The target is an acyl carrier protein from Actinomycetes: MGAAAREGIAQWCREHVADILEQPVSEIDLDADFDRLGVDSAVAVSLLIAVEDHYGVDVAPEALFDNPTLKALAAYLHDRGAREPGAPAPAPR

The starting binder is a nanobody: EVQLVESGGGLVKPGGSLRLSCAASGFTFSIYIMAWFRQAPGKEREFVSAIFFEGFTQYADSVKGRFTISRDNAKNSLYLQMNSLRAEDTAVYYCAATNRVSSRFPSAGFYDYWGQGTLVTVSS

Backbone model:
Amino acid sequence: MGAAAREGIAQWCREHVADILEQPVSEIDLDADFDRLGVDSAVAVSLLIAVEDHYGVDVAPEALFDNPTLKALAAYLHDRGAREPGAPAPAPR
Amino acid sequence: EVQLVESGGGLVKPGGSLRLSCAASGFTFSIYIMAWFRQAPGKEREFVSAIFFEGFTQYADSVKGRFTISRDNAKNSLYLQMNSLRAEDTAVYYCAATNRVSSRFPSAGFYDYWGQGTLVTVSS
């Protein structure tokens, strides 16, 4: 299985947020609190659903409040075993 | 127009129970973070409990195990079941709402909308 790197997860989330907010990716500061980014609860729910689908992790909404930046969230997702989608099928375990 | 209207306050003896309600309108209730705050005379407004979209809850340490927050998204209503009430629970209780996402949810300044409050008096 190809574990997703923290930096890759953070960039993917930044691109997702930029798309929803209709802002350039460069405007999405990885170290900014979600509140400062304009990530409200609707955007946050969209991000969680997308992350769960894309990386195959189950994320409790509590994680957004304990990890309130994209960088912190990416580290959390990495530690939860996020995997790159489309990686070659893992050998039978 | 956003409205939050609290009800259910009253006079109760120590050890008693009360159930507070907050009727909400003017926003998409199901995706808002809802909270209860309280303010005793001469004190600052303090966090009591919050309930998030998807039902995750948080409580101030002083009320854990005695108070239960809940919501009914179909009725746009927030509730606070208060059991084992104590004199120090005497306060005006406020319903508050925001769709912002931050670890600052225990701060009153984080919430955008407020009700008028309902008085709870716990006295012998």

The site combines the target's hydrophobic Phe34, Val45, Leu48, Pro61, Leu64 and Phe65 with its polar Ser41 and acidic Asp33, Asp35, Asp40, Glu52 and Glu62. The nanobody meets it with the loops CDR1, CDR2 and CDR3. Numbering is sequential along each chain, not by an antibody scheme. Every structure and binding outcome here is computed, not measured. Each mutant is made from, and compared with, the best design so far, called the baseline.

What happens when E54R reverses a charge in CDR2?

Prediction: The mutant comes out ahead and becomes the baseline. The binder's Glu54 only rests against target Pro61. Arg54 keeps that contact, reaches target Leu48, forms a salt bridge with target Glu52 and hydrogen-bonds to the backbone of target Val59. Binder Phe56 also picks up target Pro61. A long, positive side chain seems to suit this partly greasy, partly acidic spot.

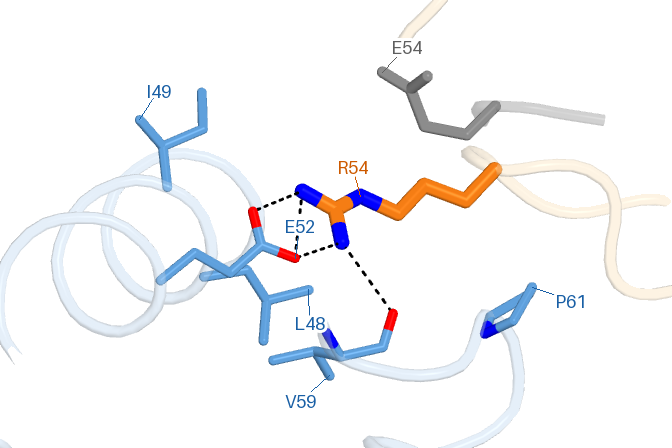
E54R is shown with the old side chain gray, the new one orange, and target Leu48, Glu52, Val59 and Pro61 blue. Only one of the repeated predictions is pictured each time, with dashes for its possible hydrogen bonds; the description keeps to bonds found in a majority of the models.

How does I31E+S102K, in CDR1 and CDR3, fare?

Prediction: Predicted affinity falls sharply. In the baseline, binder Ile31 lies against target Ala42 and hydrogen-bonds through its backbone to target Ser41, while binder Ser102 meets target Asp35. The mutant cannot be placed reliably. Glutamate may be unwelcome on so acidic a surface, but either swap could be responsible.

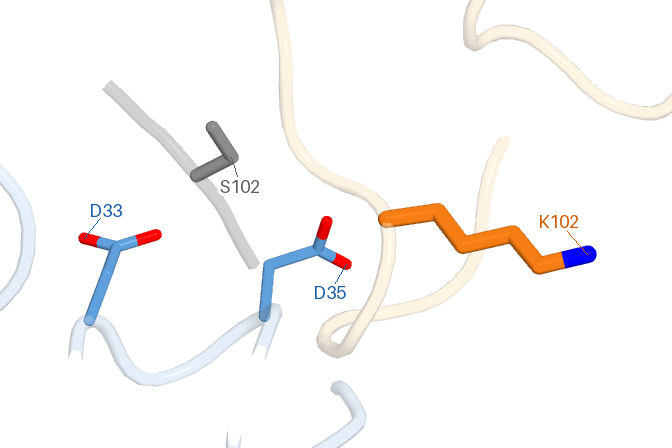
S102K is overlaid on the baseline's pose beside target Asp33 and Asp35.

What does F56E+F105L do in CDR2 and CDR3?

Prediction: It brings a large predicted loss. Both original binder rings touch target Phe65, and Phe56 also covers target Pro61 and Glu62. No dependable complex emerges for the mutant. Lost aromatic packing and repulsion from target Glu62 are both plausible causes.

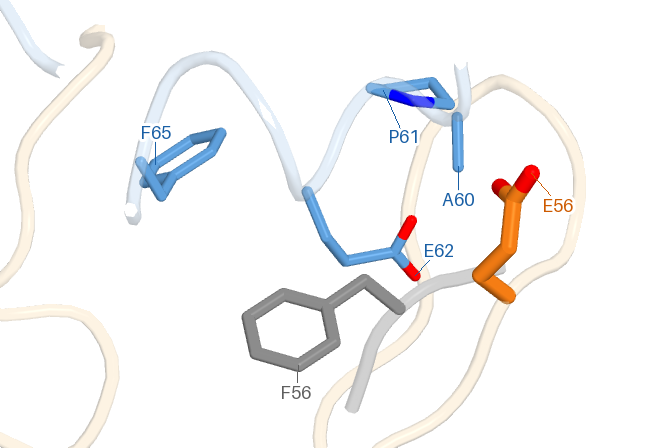
F56E appears with target Pro61, Glu62 and Phe65.

And if S102F+F105Q moves an aromatic ring within CDR3?

Prediction: Predicted binding is essentially unchanged, and the baseline stays. Binder position 102 leaves target Asp35 and only grazes target Phe65, while Gln105 has no lasting contact. Binder Gln58 now meets target Phe65, perhaps making up for the ring lost at 105.

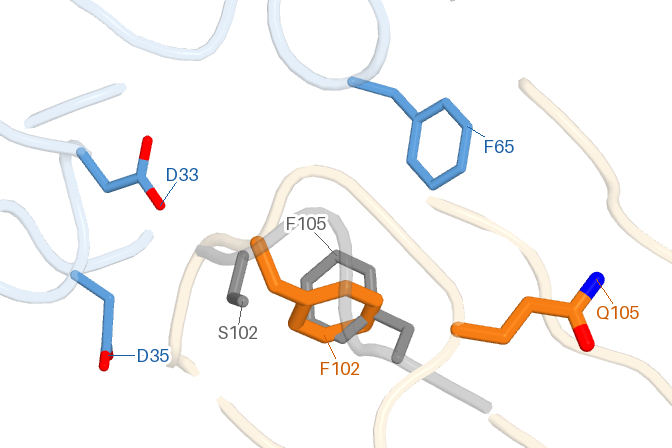
S102F+F105Q is drawn with target Asp33, Asp35 and Phe65.

How does F53L, a smaller hydrophobic residue in CDR2, compare?

Prediction: This mutant is predicted to bind far more weakly. Binder Phe53 sits on target Ser41 and Val45, and with leucine the binding arrangement becomes uncertain. The broad, flat ring probably supplies a fit that hydrophobicity alone cannot.

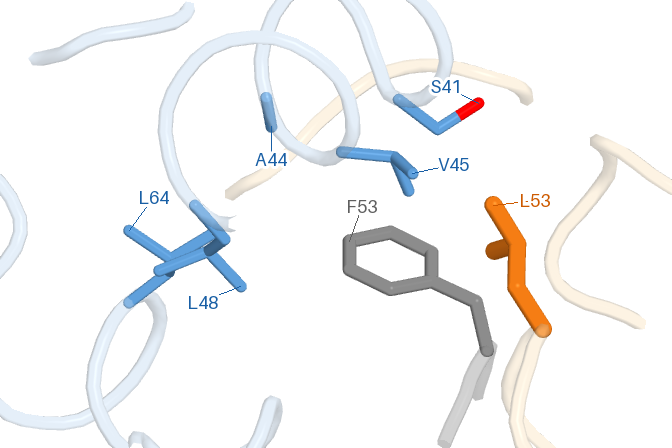
F53L is shown near target Ser41, Val45 and Leu64.

What follows from N99L in CDR3?

Prediction: Predicted binding is greatly reduced. Binder Asn99 shares a backbone-to-backbone hydrogen bond with target Ser41, and the mutant has no trustworthy placement. Leucine has the same backbone, so that contact does not explain the result, though a polar side chain may be preferred near target Asp40.

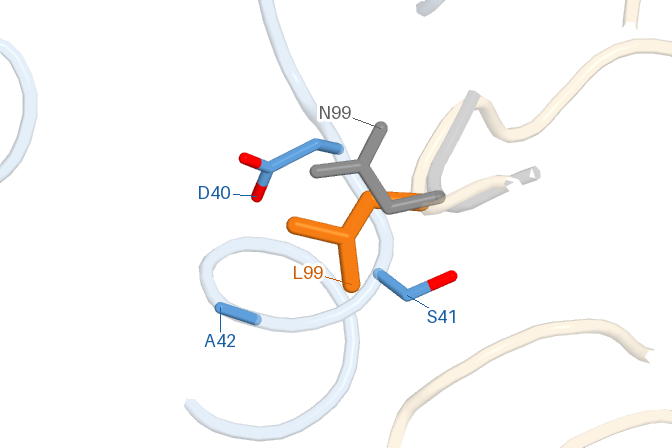
N99L appears beside target Asp40, Ser41 and Ala42.

What if R54Y puts an aromatic ring in place of the CDR2 arginine?

Prediction: The mutant comes out behind. Binder Tyr54 still touches target Pro61 but gives up arginine's contacts with target Leu48, Glu52 and Val59. New packing between binder Arg100 and target Asp35 does not compensate. Arginine's reach and charge appear to matter more than bulk.

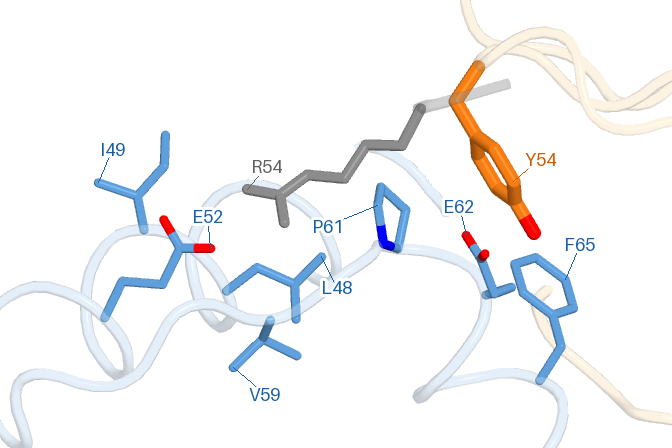
R54Y is drawn with target Leu48, Glu52, Val59 and Pro61.

How does the interface respond to V101D in CDR3?

Prediction: Predicted affinity falls steeply. Binder Val101 nestles among target Phe34, Asp40, Ser41 and Leu64, its backbone bonded to that of target Asp35. The mutant finds no convincing position. Burying a negative charge among hydrophobic groups, next to another aspartate, is probably costly.

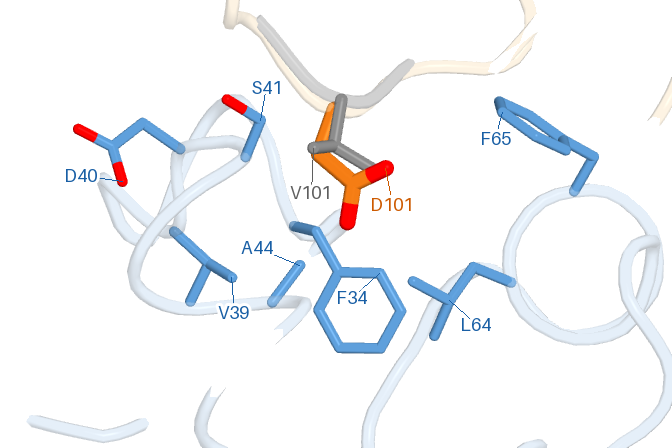
V101D is overlaid on the baseline's pose among target Phe34, Asp40, Ser41 and Leu64.

What is the effect of trimming CDR1 with Y32A?

Prediction: Predicted binding stays about level, and the swap is not kept. Binder Tyr32 only brushes target Ser41, and alanine makes no consistent contact. The ring seems to contribute little to this interface.

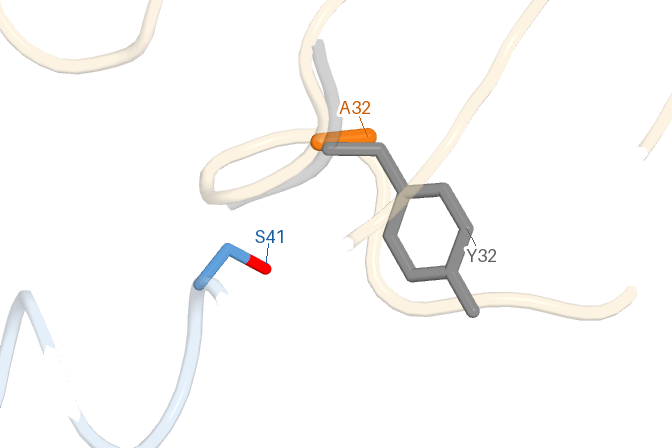
Y32A is shown next to target Ser41.

Where does F52A+S102H, in CDR2 and CDR3, land?

Prediction: It gives a large predicted gain and becomes the baseline. Binder Ala52 still touches target Phe65, and His102 meets target Asp35 as serine does, while binder Arg54 loses target Pro61. These contacts do not explain the gain. Alanine might relieve crowding, or histidine might complement the acidic patch, but neither swap can be credited separately.

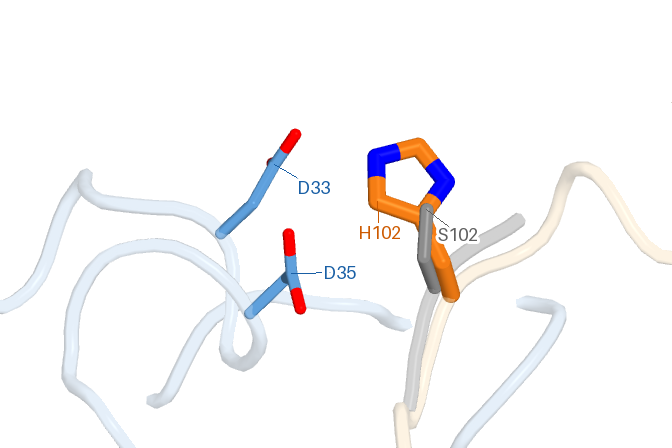
S102H appears with target Asp33 and Asp35.

What happens when V101A+H102T shrinks neighboring CDR3 residues?

Prediction: The mutant comes out far behind. Binder Val101 fits against target Phe34, Asp40, Ser41 and Phe65, whereas Ala101 merely skims the pocket. Binder Thr102 leaves target Asp35 for a glancing touch on target Phe65. New contacts elsewhere, including a salt bridge from binder Arg104 to target Asp35, do not rescue it. An underfilled pocket is a likely cause, although threonine may contribute.

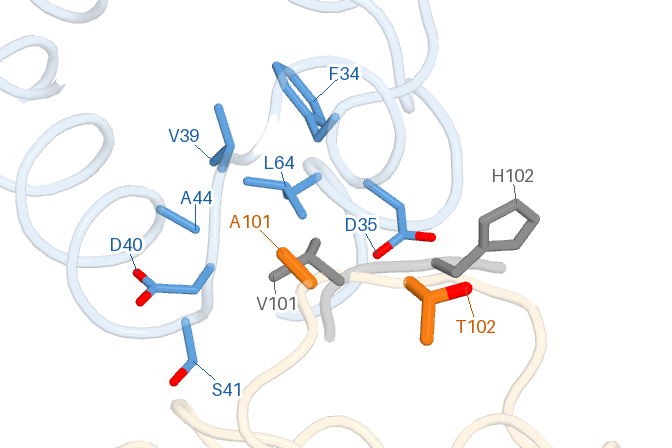
V101A+H102T is drawn with target Phe34, Asp35, Asp40 and Ser41.

What does adding a hydroxyl with F53Y do in CDR2?

Prediction: Predicted binding is strongly reduced. In this baseline, binder Phe53 lies against target Ser41, Val45, Leu64 and Phe65. The tyrosine mutant yields no reliable complex, suggesting that this largely nonpolar patch has little room or no partner for a hydroxyl.

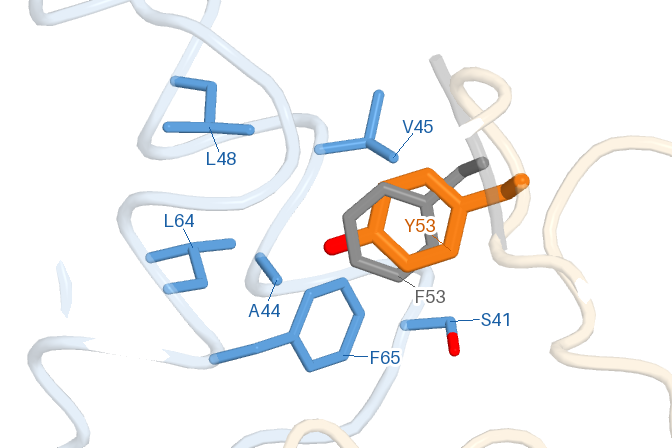
F53Y is shown among target Ser41, Val45, Leu64 and Phe65.

How does N99L behave in the current baseline?

Prediction: The mutant is predicted to bind more weakly. Binder Leu99 keeps asparagine's backbone bond to target Ser41 and adds packing on target Asp40 and Ser41. However, binder His102 loses target Asp35, and binder Phe105 loses target Phe65. The local additions may come at the price of shifting the rest of CDR3.

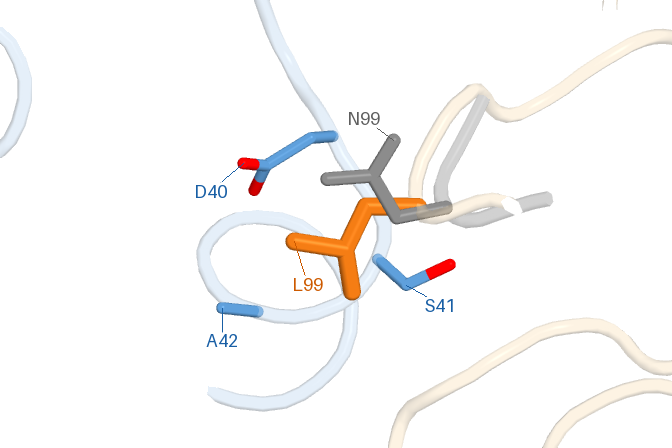
N99L is drawn with target Asp40, Ser41 and Ala42.

What about R54Y+F56Y, which places two tyrosines in CDR2?

Prediction: The predicted loss is large. In the baseline, binder Arg54 touches target Leu48 and pairs with target Glu52, while binder Phe56 covers target Pro61, Glu62 and Phe65. The mutant's placement is unresolved. Tyrosine cannot form the salt bridge, which probably explains part of the loss, since R54Y alone also comes out behind.

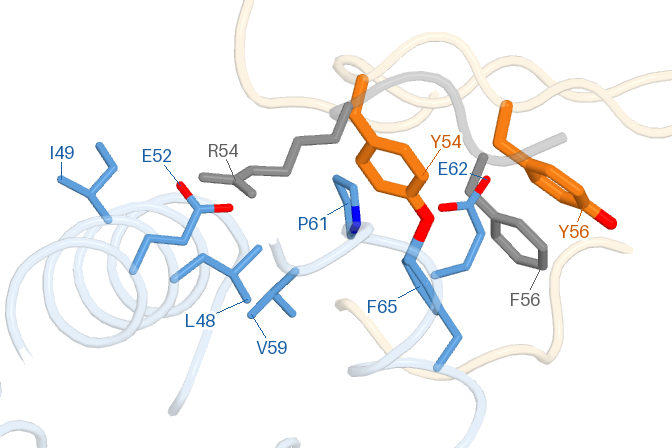
R54Y+F56Y appears with target Leu48, Glu52, Pro61, Glu62 and Phe65.

What if H102G removes a CDR3 side chain altogether?

Prediction: Predicted affinity rises, and this mutant becomes the baseline. Binder His102 leans on target Asp35, whereas Gly102 only grazes target Asp33, Asp35 and Phe65. Its neighbors do more, however: binder Val101 regains its backbone bond with target Asp35, and binder Ser103 hydrogen-bonds to target Asp33 through both backbone and side chain. Glycine's flexibility may let the loop settle closer.

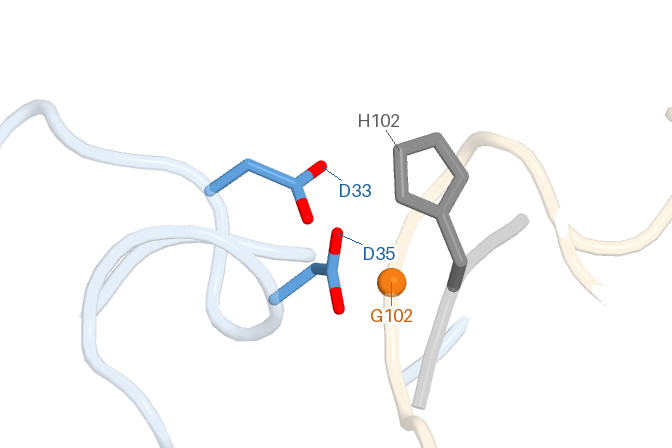
H102G is shown beside target Asp33 and Asp35.

How do the hydrophobic swaps F53L+V101I, in CDR2 and CDR3, play out?

Prediction: Predicted binding is reduced. Binder Leu53 keeps target Val45 but loses the ring's contacts with target Ser41, Leu64 and Phe65. Binder Ile101 retains valine's contacts and adds target Ala44 and Phe65. Given the earlier F53L result, leucine is the likelier cause, and isoleucine's own effect remains unknown.

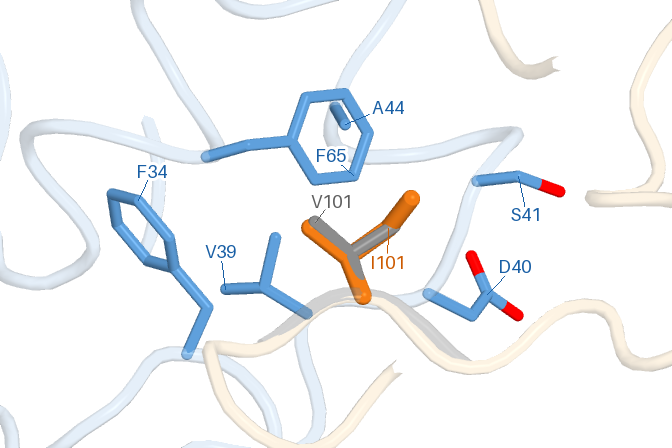
V101I is drawn among target Phe34, Asp40, Ser41, Ala44 and Phe65.

What comes of F53Y+F56S in CDR2?

Prediction: The mutant ends up far behind. Binder Tyr53 keeps target Ser41, Val45 and Leu64 but loses target Phe65. Binder Ser56 keeps the old ring's partners and adds a hydrogen bond to the backbone of target Glu62. Some contacts appear elsewhere, but binder Ile31 and Ile33 lose target Ala42 and Phe65, respectively. Poorer hydrophobic packing may be responsible, and F53Y alone already gives a large predicted loss.

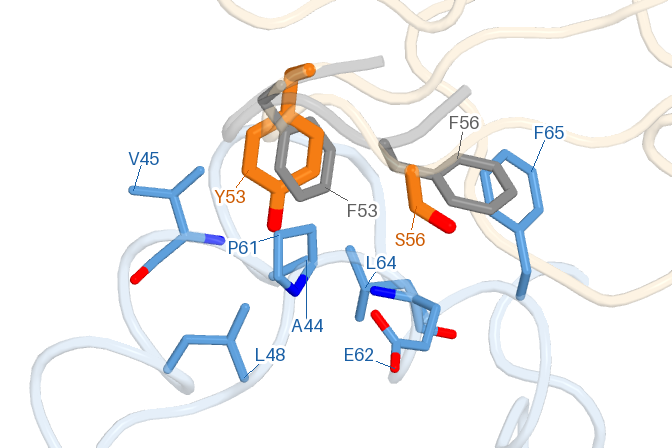
F53Y+F56S appears with target Val45, Pro61, Glu62, Leu64 and Phe65.

The best design carries F52A+E54R+S102G and is predicted to bind far more tightly than the start, with a confidently modelled interface: EVQLVESGGGLVKPGGSLRLSCAASGFTFSIYIMAWFRQAPGKEREFVSAIAFRGFTQYADSVKGRFTISRDNAKNSLYLQMNSLRAEDTAVYYCAATNRVGSRFPSAGFYDYWGQGTLVTVSS

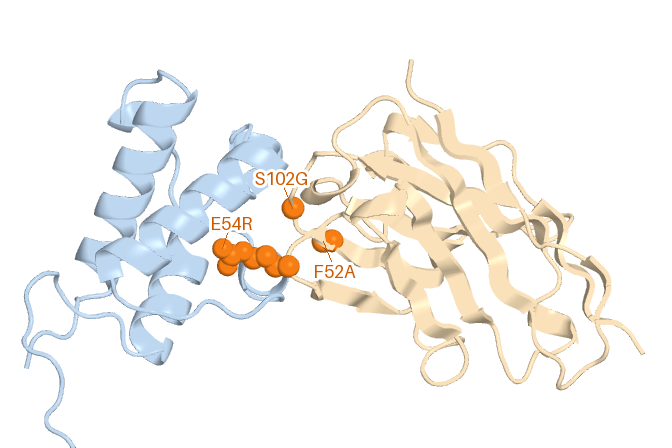
The final complex shows the target in pale blue and the binder in pale orange, with side chains that differ from the start as orange spheres.

The predictions favor a hydrophobic center with polar contacts around it. Binder position 53 does best as phenylalanine, spanning target Ser41, Val45, Leu64 and Phe65. Position 101 appears to need a branched hydrophobic side chain, such as valine, against target Phe34. Binder Phe56 covers target Pro61, Glu62 and Phe65 and seems worth keeping, although it is never changed alone.

Around that center, the predictions favor binder arginine at 54 to pair with target Glu52, asparagine at 99 beside target Ser41, and glycine at 102, which seems to help CDR3 hydrogen-bond to target Asp33 and Asp35. Binder Arg100 adds a salt bridge to target Asp35. Alanine suffices at binder position 52, and the rings at 32 and 105 look less essential.

On the binder, the predictions argue against leucine or tyrosine at 53, glutamate or tyrosine at 54, leucine at 99, and aspartate or probably alanine at 101. They also favor judging a swap by its effect on the whole loop, since a residue can gain contacts while its neighbors lose theirs.